# Substitutions in a minibinder against an Lrp/AsnC family regulator

The target is an Lrp/AsnC family transcriptional regulator from Rhizobiaceae.

Target sequence: MDEIFELLELDRKILDVLQDDARLSSQEIAKRVYSSPSSVWRRIRAMEDAGVISGFRVTVDAEKLGLRETILVNVSLDRHTPETTAAFAEFVRNSPQVLECYVGTGAHDYTLKVVAADMRSHFDFLQAGMIQLGFIGKTDSTVVMSKIKETPKIASEIIPRQRP

Starting binder: QPIFTEEFRLGEPGAIRLILRVERLPDGRLSLSFSLYARGAADSAELDRFIDRFLAKFAEVNAIVEAFWRRHQ

Predicted starting complex, target first:
Amino acid sequence: MDEIFELLELDRKILDVLQDDARLSSQEIAKRVYSSPSSVWRRIRAMEDAGVISGFRVTVDAEKLGLRETILVNVSLDRHTPETTAAFAEFVRNSPQVLECYVGTGAHDYTLKVVAADMRSHFDFLQAGMIQLGFIGKTDSTVVMSKIKETPKIASEIIPRQRP
Amino acid sequence: QPIFTEEFRLGEPGAIRLILRVERLPDGRLSLSFSLYARGAADSAELDRFIDRFLAKFAEVNAIVEAFWRRHQ
């Protein structure tokens, strides 16, 4: 049973405020959304219990930490079996250099977002993965020249409203 | 179609291939990418030297692409 969580108007306001600053107390949020601290606390709890609020995390600037390269990598496997697919997924899950990995409908099997200190370390990562797995036929790396927008925020304005 | 492409090969025959490409984007700027194909094994030291050769060419081409990006500001 896959039900969409019914997002109240108060919930929308809370989500927008929390996604900008998760260190705010229920009291501080309540002032900003014109509600009571107890109501805010209950709604946050409800959203956590439902999995709408899936966690609290800090965002980090990789470039300021010396990870100067962002690379978009398309991967094509030589063979598609349950075994190769599972091994690839496990490799990706265990690779901290891979920030995102998607199965797409395009010409490639997977698309990865990879960070690296430099292009040499990126090649070392690719080589290690290709040796370990043995079924990677091809990788295509595109160097990211500029990041125009990168945000984890889901603004409440794009979330569909449910009819009461 | 790429406006520049260069292929690097290691091993017999073409066990490891690297293909460097530059393409023109719709807005007139340049894109830099490369493909790595690996069909066989190579000696570790030989592979390191091969990657060093590729990276030297990559750096040369990247400098041209970056200069072109600056002219499009």
């Amino acid at each position: 049973m896959d039900e969409i969580f019914e997002l109240l108007e108060l919930d929308r306001k809370i989500l927008d405020v929390l996604q900008d600053d998760a260190r705010l107390s229920s009291q501080e949020i309540a002032k900003r959304v014109y509600s009571s601290p107890s109501s805010v606390w209950r709604r946050i709890r409800a959203m956590e219990d439902a999995g709408v609020i899936s966690g609290f995390r800090v965002t980090v600037d990789a470039e300021k930490l010396g990870l100067r390269e962002t690379i978009l990598v398309n991967v094509s496997l030589d063979r598609h079996t349950p075994e190769t697919t599972a091994a690839f997924a496990e490799f990706v899950r265990n690779s901290p250099q891979v920030l995102e990995c998607y199965v797409g409908t395009g010409a490639h099997d997977y698309t990865l977002k990879v960070v690296a200190a430099d292009m040499r370390s990126h090649f070392d990562f690719l080589q290690a993965g290709m040796i370990q797995l043995g079924f990677i036929g091809k990788t295509d790396s595109t160097v990211v020249m500029s990041k125009i927008k990168e945000t984890p925020k889901i603004a409440s304005e794009i979330i569909p409203r449910q009819r009461p | 179609q790429p406006i520049f492409t260069e292929e690097f090969r290691l091993g017999e025959p073409g066990a490891i291939r690297l293909i460097l490409r530059v393409e023109r984007l719709p807005d007139g700027r340049l894109s830099l990418s490369f493909s790595l194909y690996a069909r066989g094994a190579a000696d570790s030291a030989e592979l390191d030297r091969f990657i060093d050769r590729f990276l030297a060419k990559f750096a040369e081409v990247n400098a041209i692409v970056e200069a072109f990006w600056r002219r499009h500001q």

Every structure and binding outcome here was predicted by computer, and nothing was tested in the lab.

## N62R+F68N

Both substitutions lay in the binder's helix, where Asn62 only grazed target Met145 and Phe68 had no lasting target contact. By the model, the design was more likely to bind than the starting binder, and it became the parent.

Arg62 formed a salt bridge with target Glu69, while Asn68 stayed out of the interface. The new charge pair is a plausible explanation, though neither substitution was tried alone.

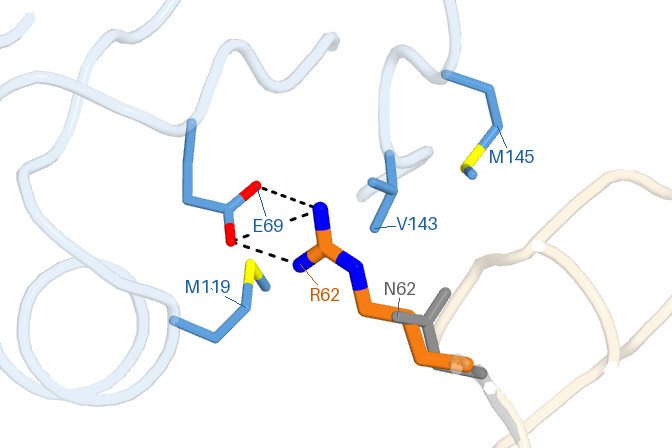
N62R beside target Glu69, Met119, Val143 and Met145, with the old side chain in gray, the new one in orange and target residues in blue. These views use one predicted model apiece and draw its polar contacts as dashes; the discussion ignores those that don't recur across predictions.

## L55K+F58H

In the parent's helix, Leu55 rested against target Met119 and Arg120, and Phe58 against target Met119 and Val143. The model rated this design far less likely to bind, so the parent stayed.

Lys55 reached target Phe123 and paired with target Asp124, but it also put a positive charge near target Arg120. His58 touched target Met119 and Phe123 but not Val143. Charge repulsion and polar groups on a greasy patch probably outweighed the new salt bridge.

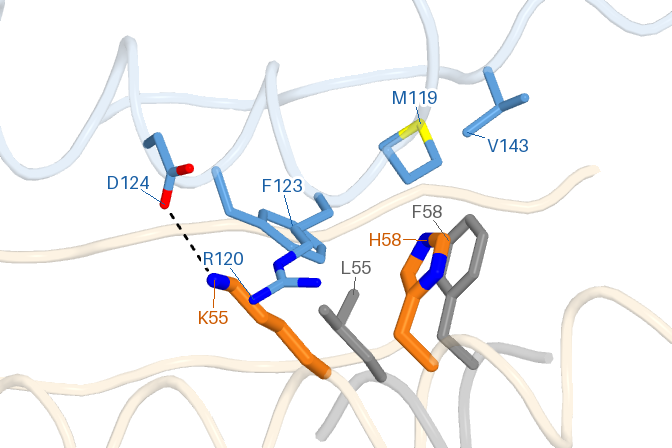
L55K+F58H with target Met119, Arg120, Phe123, Asp124 and Val143.

## F34V

Phe34, on the binder's third strand, lay against target Met119, Leu126 and Ser141 and made a backbone hydrogen bond with Ser141. With valine there, predicted binding became much less likely, and the substitution was dropped.

Val34 kept the backbone bond, but its side chain met only target Phe123. Valine suits strands well, yet it was probably too small to fill the space the ring had occupied.

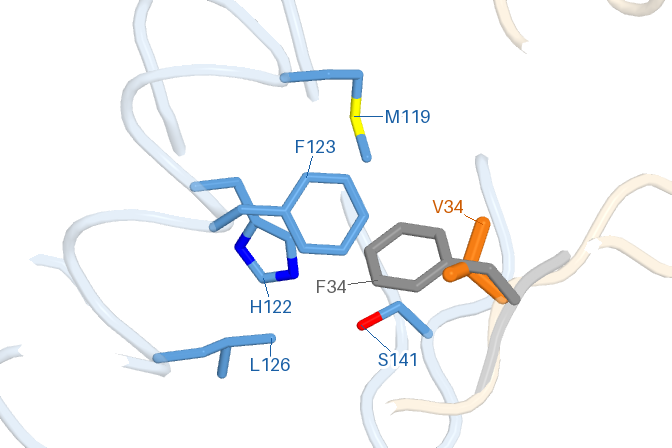
F34V among target Met119, His122, Phe123, Leu126 and Ser141.

## A38I

Further along that strand, binder Ala38 touched target Met130. The design came out more likely to bind in the model and became the new parent.

Ile38 nestled against target Ile131 and Ile136 and added a backbone hydrogen bond with target Gly137. Binder Leu36 also shifted from target Met130 to Ile131. The larger, branched side chain appears to have filled a hydrophobic spot while extending the strand pairing.

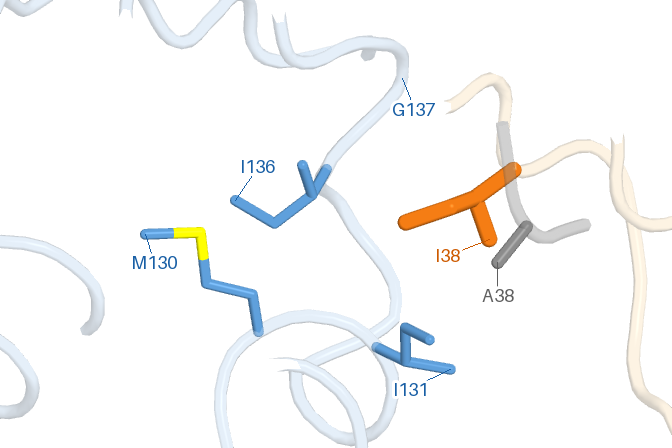
A38I with target Met130, Ile131, Ile136 and Gly137.

## I38A+S44D

This design changed binder Ile38, which met target Ile131, Ile136 and Gly137, and helix residue Ser44, which brushed target Gln127. The model judged it less likely to bind, and the parent was retained.

Ala38 still touched target Ile131 but lost Ile136 and the backbone bond to Gly137. Asp44 made no persistent contact. The result agrees with the earlier gain from isoleucine, although the aspartate may have contributed.

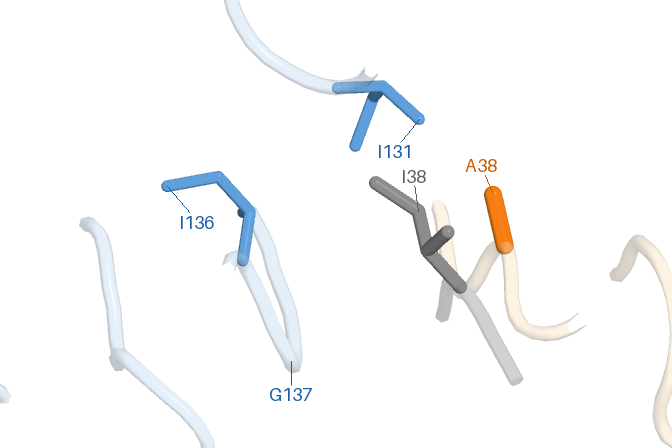
I38A beside target Ile131, Ile136 and Gly137.

## L47R+R62K

On the binder's helix, Leu47 leaned on target Gln127 and Arg62 paired with target Glu69. Binding was predicted to be less likely, so neither substitution was kept.

Arg47 still met target Gln127, and Lys62 preserved the salt bridge, but binder Asp48 lost its bridge to target Arg120. Arginine may fit poorly at a partly hydrophobic site, or lysine may be the poorer partner for the glutamate. The contacts did not settle it.

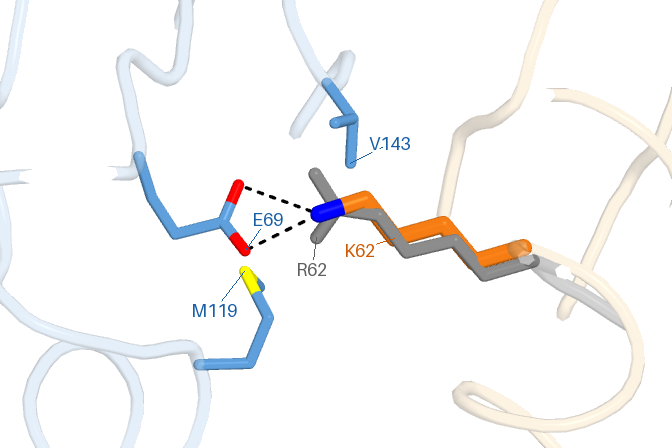
R62K with target Glu69, Met119 and Val143.

## L18R+R39Q

Leu18, on the binder's second strand, contacted target Phe123, whereas loop residue Arg39 had no regular partner on the target. By the model this design was less likely to bind, and the parent stood.

Arg18 only skimmed target Phe123 and Gln127, Gln39 remained unengaged, and binder Tyr37 lost its hydrogen bond to target Lys138. Poorer hydrophobic cover of the target's ring is a likely cause, though R39Q cannot be excluded.

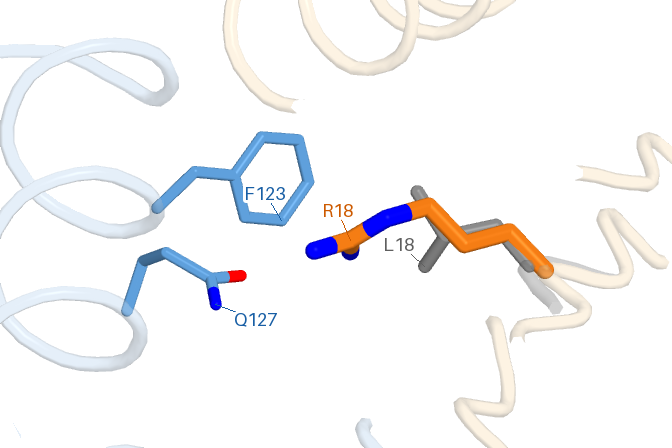
L18R near target Phe123 and Gln127.

## D48T

Asp48, in the binder's helix, made a salt bridge and a backbone hydrogen bond with target Arg120, plus a hydrogen bond with target Gln127. The threonine design was more likely to bind, according to the model, and took over as parent.

Thr48 kept only the bond to target Gln127, so the contacts alone do not explain the gain. A small neutral group may be cheaper to bury here than a carboxylate, which must shed tightly held water.

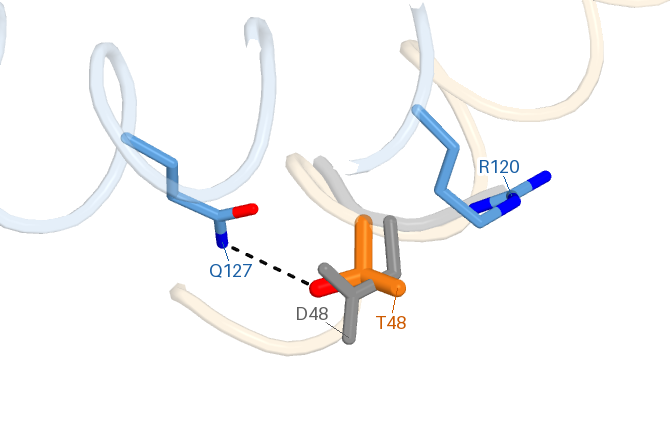
D48T with target Arg120 and Gln127.

## A45E

Ala45 sat in the binder's helix with no consistent target contact. The model found the design about as likely to bind as the parent, which stayed in place.

Glu45 did not engage the target either. Its charge presumably remained in solvent, where it mattered little.

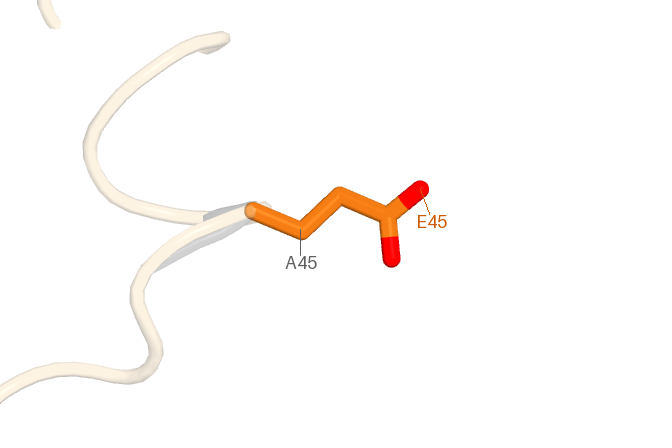
A45E, with no target residue close enough to be drawn.

## L36Y+F54M

Binder Leu36, on the third strand, touched target Ile131 and bonded through its backbone to target Thr139. Phe54, on the helix, lay against target Phe123. Together the substitutions made binding far less likely in the model, and both were discarded.

Tyr36 kept the old contacts, reached target Phe123 and hydrogen-bonded to target Gln127, while Met54 still met Phe123. However, binder Ile38 lost target Ile136, Leu47 lost target Ile131, and Thr48 lost its bond to target Gln127. The bulky tyrosine may have displaced its neighbors, and removing the ring at position 54 may also have cost something.

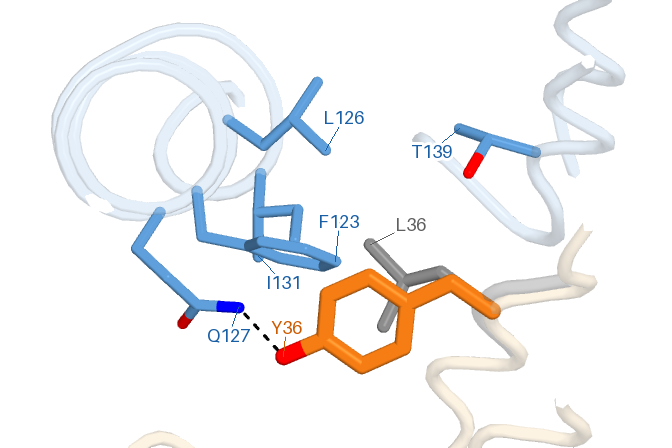
L36Y among target Phe123, Leu126, Gln127, Ile131 and Thr139.

## L18P

Here Leu18, the binder's second-strand contact with target Phe123, was changed alone. The design was much less likely to bind by the model's estimate, and the parent was kept.

Pro18 had no stable target contact. Binder Leu36 and Leu47 both lost target Ile131, although binder Phe34 picked up target His122 and Leu126. Proline lacks a backbone NH, so it probably distorted the sheet as well as removing a hydrophobic contact.

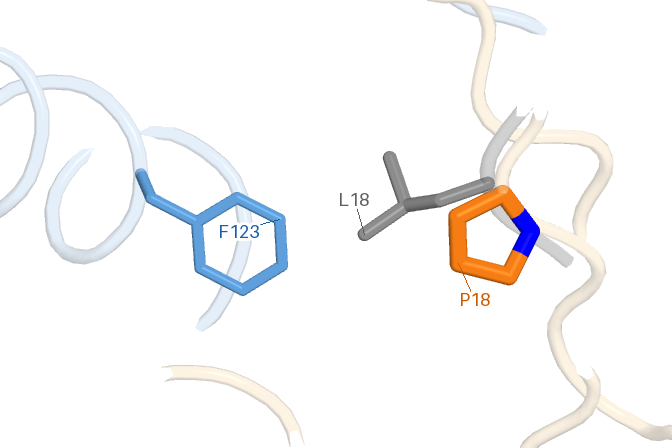
L18P beside target Phe123.

## F54N

The ring of Phe54, in the binder's helix, rested on target Phe123. With asparagine, the predicted likelihood of binding fell sharply, so the parent carried on.

Asn54 made no lasting contact, binder Leu55 lost target Met119, and binder Phe58 lost target Val143. The ring seems to have supported neighboring hydrophobic contacts in a way that a small polar amide could not.

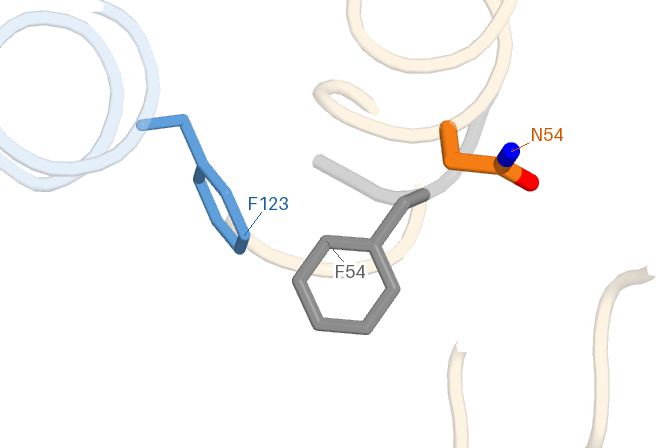
F54N beside target Phe123.

## E66Q

Glu66, late in the binder's helix, only brushed target Met145. The modelled likelihood of binding was essentially unchanged, and the substitution was not adopted.

Gln66 made the same glancing contact, suggesting that the negative charge did little at this edge of the interface.

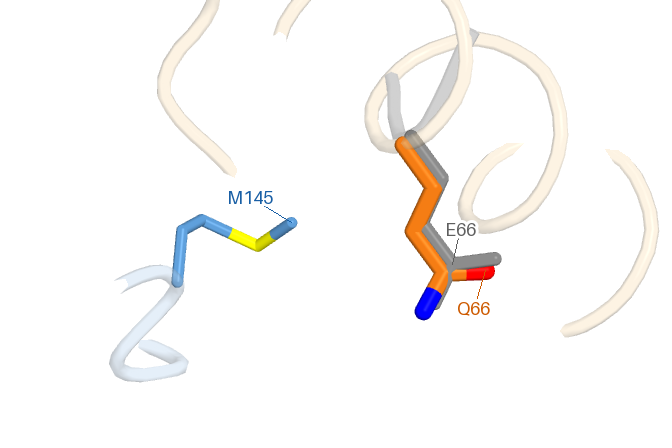
E66Q near target Met145.

## T48E+W69H

In the binder's helix, Thr48 hydrogen-bonded to target Gln127, and Trp69 covered target Met145 and Ser146. The model made this design less likely to bind, leaving the parent in place.

Glu48 merely grazed target Arg120 and Gln127, and His69 retained only target Met145. Binder Glu66 moved onto target Met145, while Leu47 lost target Ile131. Either the return of an acid at position 48 or the smaller ring at 69 could explain the decline.

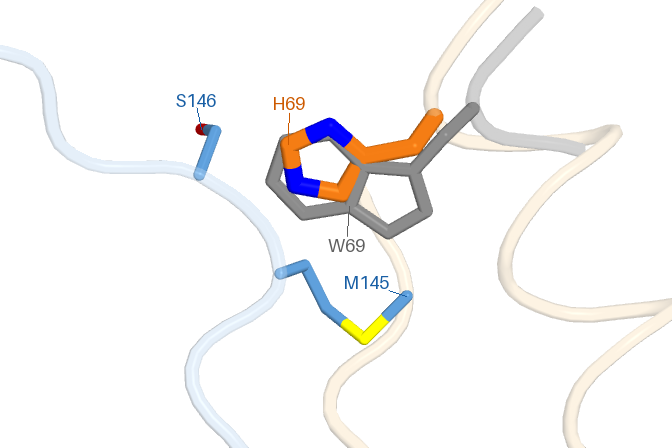
W69H with target Met145 and Ser146.

## I51M

Ile51, in the binder's helix, fitted against target Phe123 and Gln127. Methionine left the design less likely to bind in the prediction and was not carried forward.

Met51 kept only target Phe123, and binder Leu18 lost its own contact with that ring. Shape evidently counted as well as hydrophobicity, with the flexible methionine probably fitting less snugly than branched isoleucine.

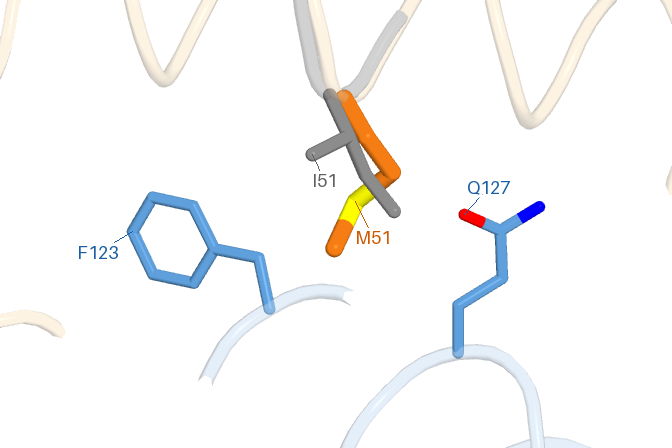
I51M with target Phe123 and Gln127.

## L32T

Leu32, on the binder's third strand, met target Val143 through both its side chain and a backbone hydrogen bond. By the model, the design was less likely to bind, and the parent remained.

Thr32 held the backbone bond but lost the side-chain contact. It was probably too short and polar to cover the valine.

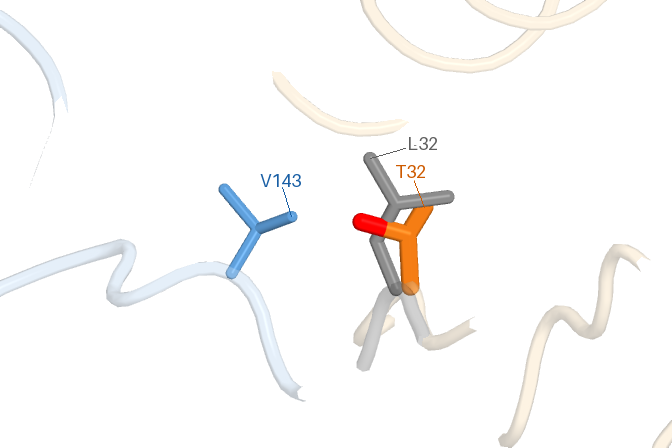
L32T beside target Val143.

## The final design and what the target favors

The best design carried A38I+D48T+N62R+F68N. It was predicted to be far more likely to bind than the starting binder, with a confidently modelled interface.

Final binder: QPIFTEEFRLGEPGAIRLILRVERLPDGRLSLSFSLYIRGAADSAELTRFIDRFLAKFAEVRAIVEANWRRHQ

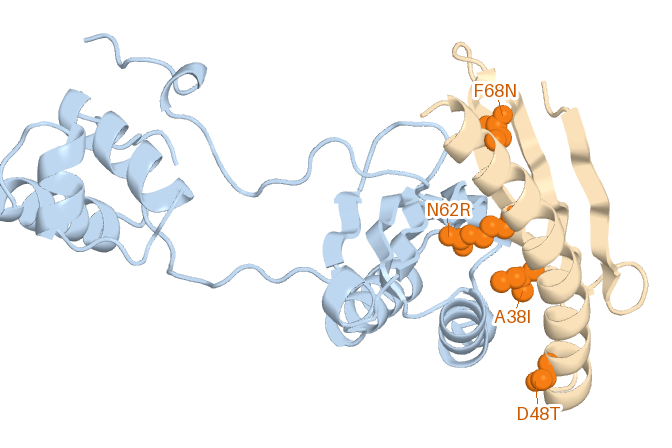
The final complex, with the target in pale blue, the binder in pale orange and side chains that differ from the start as orange spheres.

The predictions favor a binder strand whose residues 32, 34, 36 and 38 pair through the backbone with target Val143, Ser141, Thr139 and Gly137. Its side chains should be hydrophobic and well sized: leucine at 32, phenylalanine at 34, isoleucine at 38 and probably leucine at 36. Backbone bonds alone did not make up for lost side-chain contacts.

They also favor hydrophobic cover over target Met119 and Phe123, supplied by binder Leu18, Phe34, Ile51, Phe54, Leu55 and Phe58. Around that core, the best design used binder Leu47 against target Gln127 and Ile131, neutral Thr48 bonded to target Gln127, and Trp69 over target Met145. Its Asp52 and Arg62 paired with target Arg120 and Glu69, respectively. Binder positions 45 and 66 tolerated the substitutions tried.

On these predictions, avoid shrinking the core rings, putting polar groups on the hydrophobic patch or placing proline in the sheet. Positive charge beside target Arg120 and extra bulk at binder position 36 also look risky, though each was seen only alongside another substitution.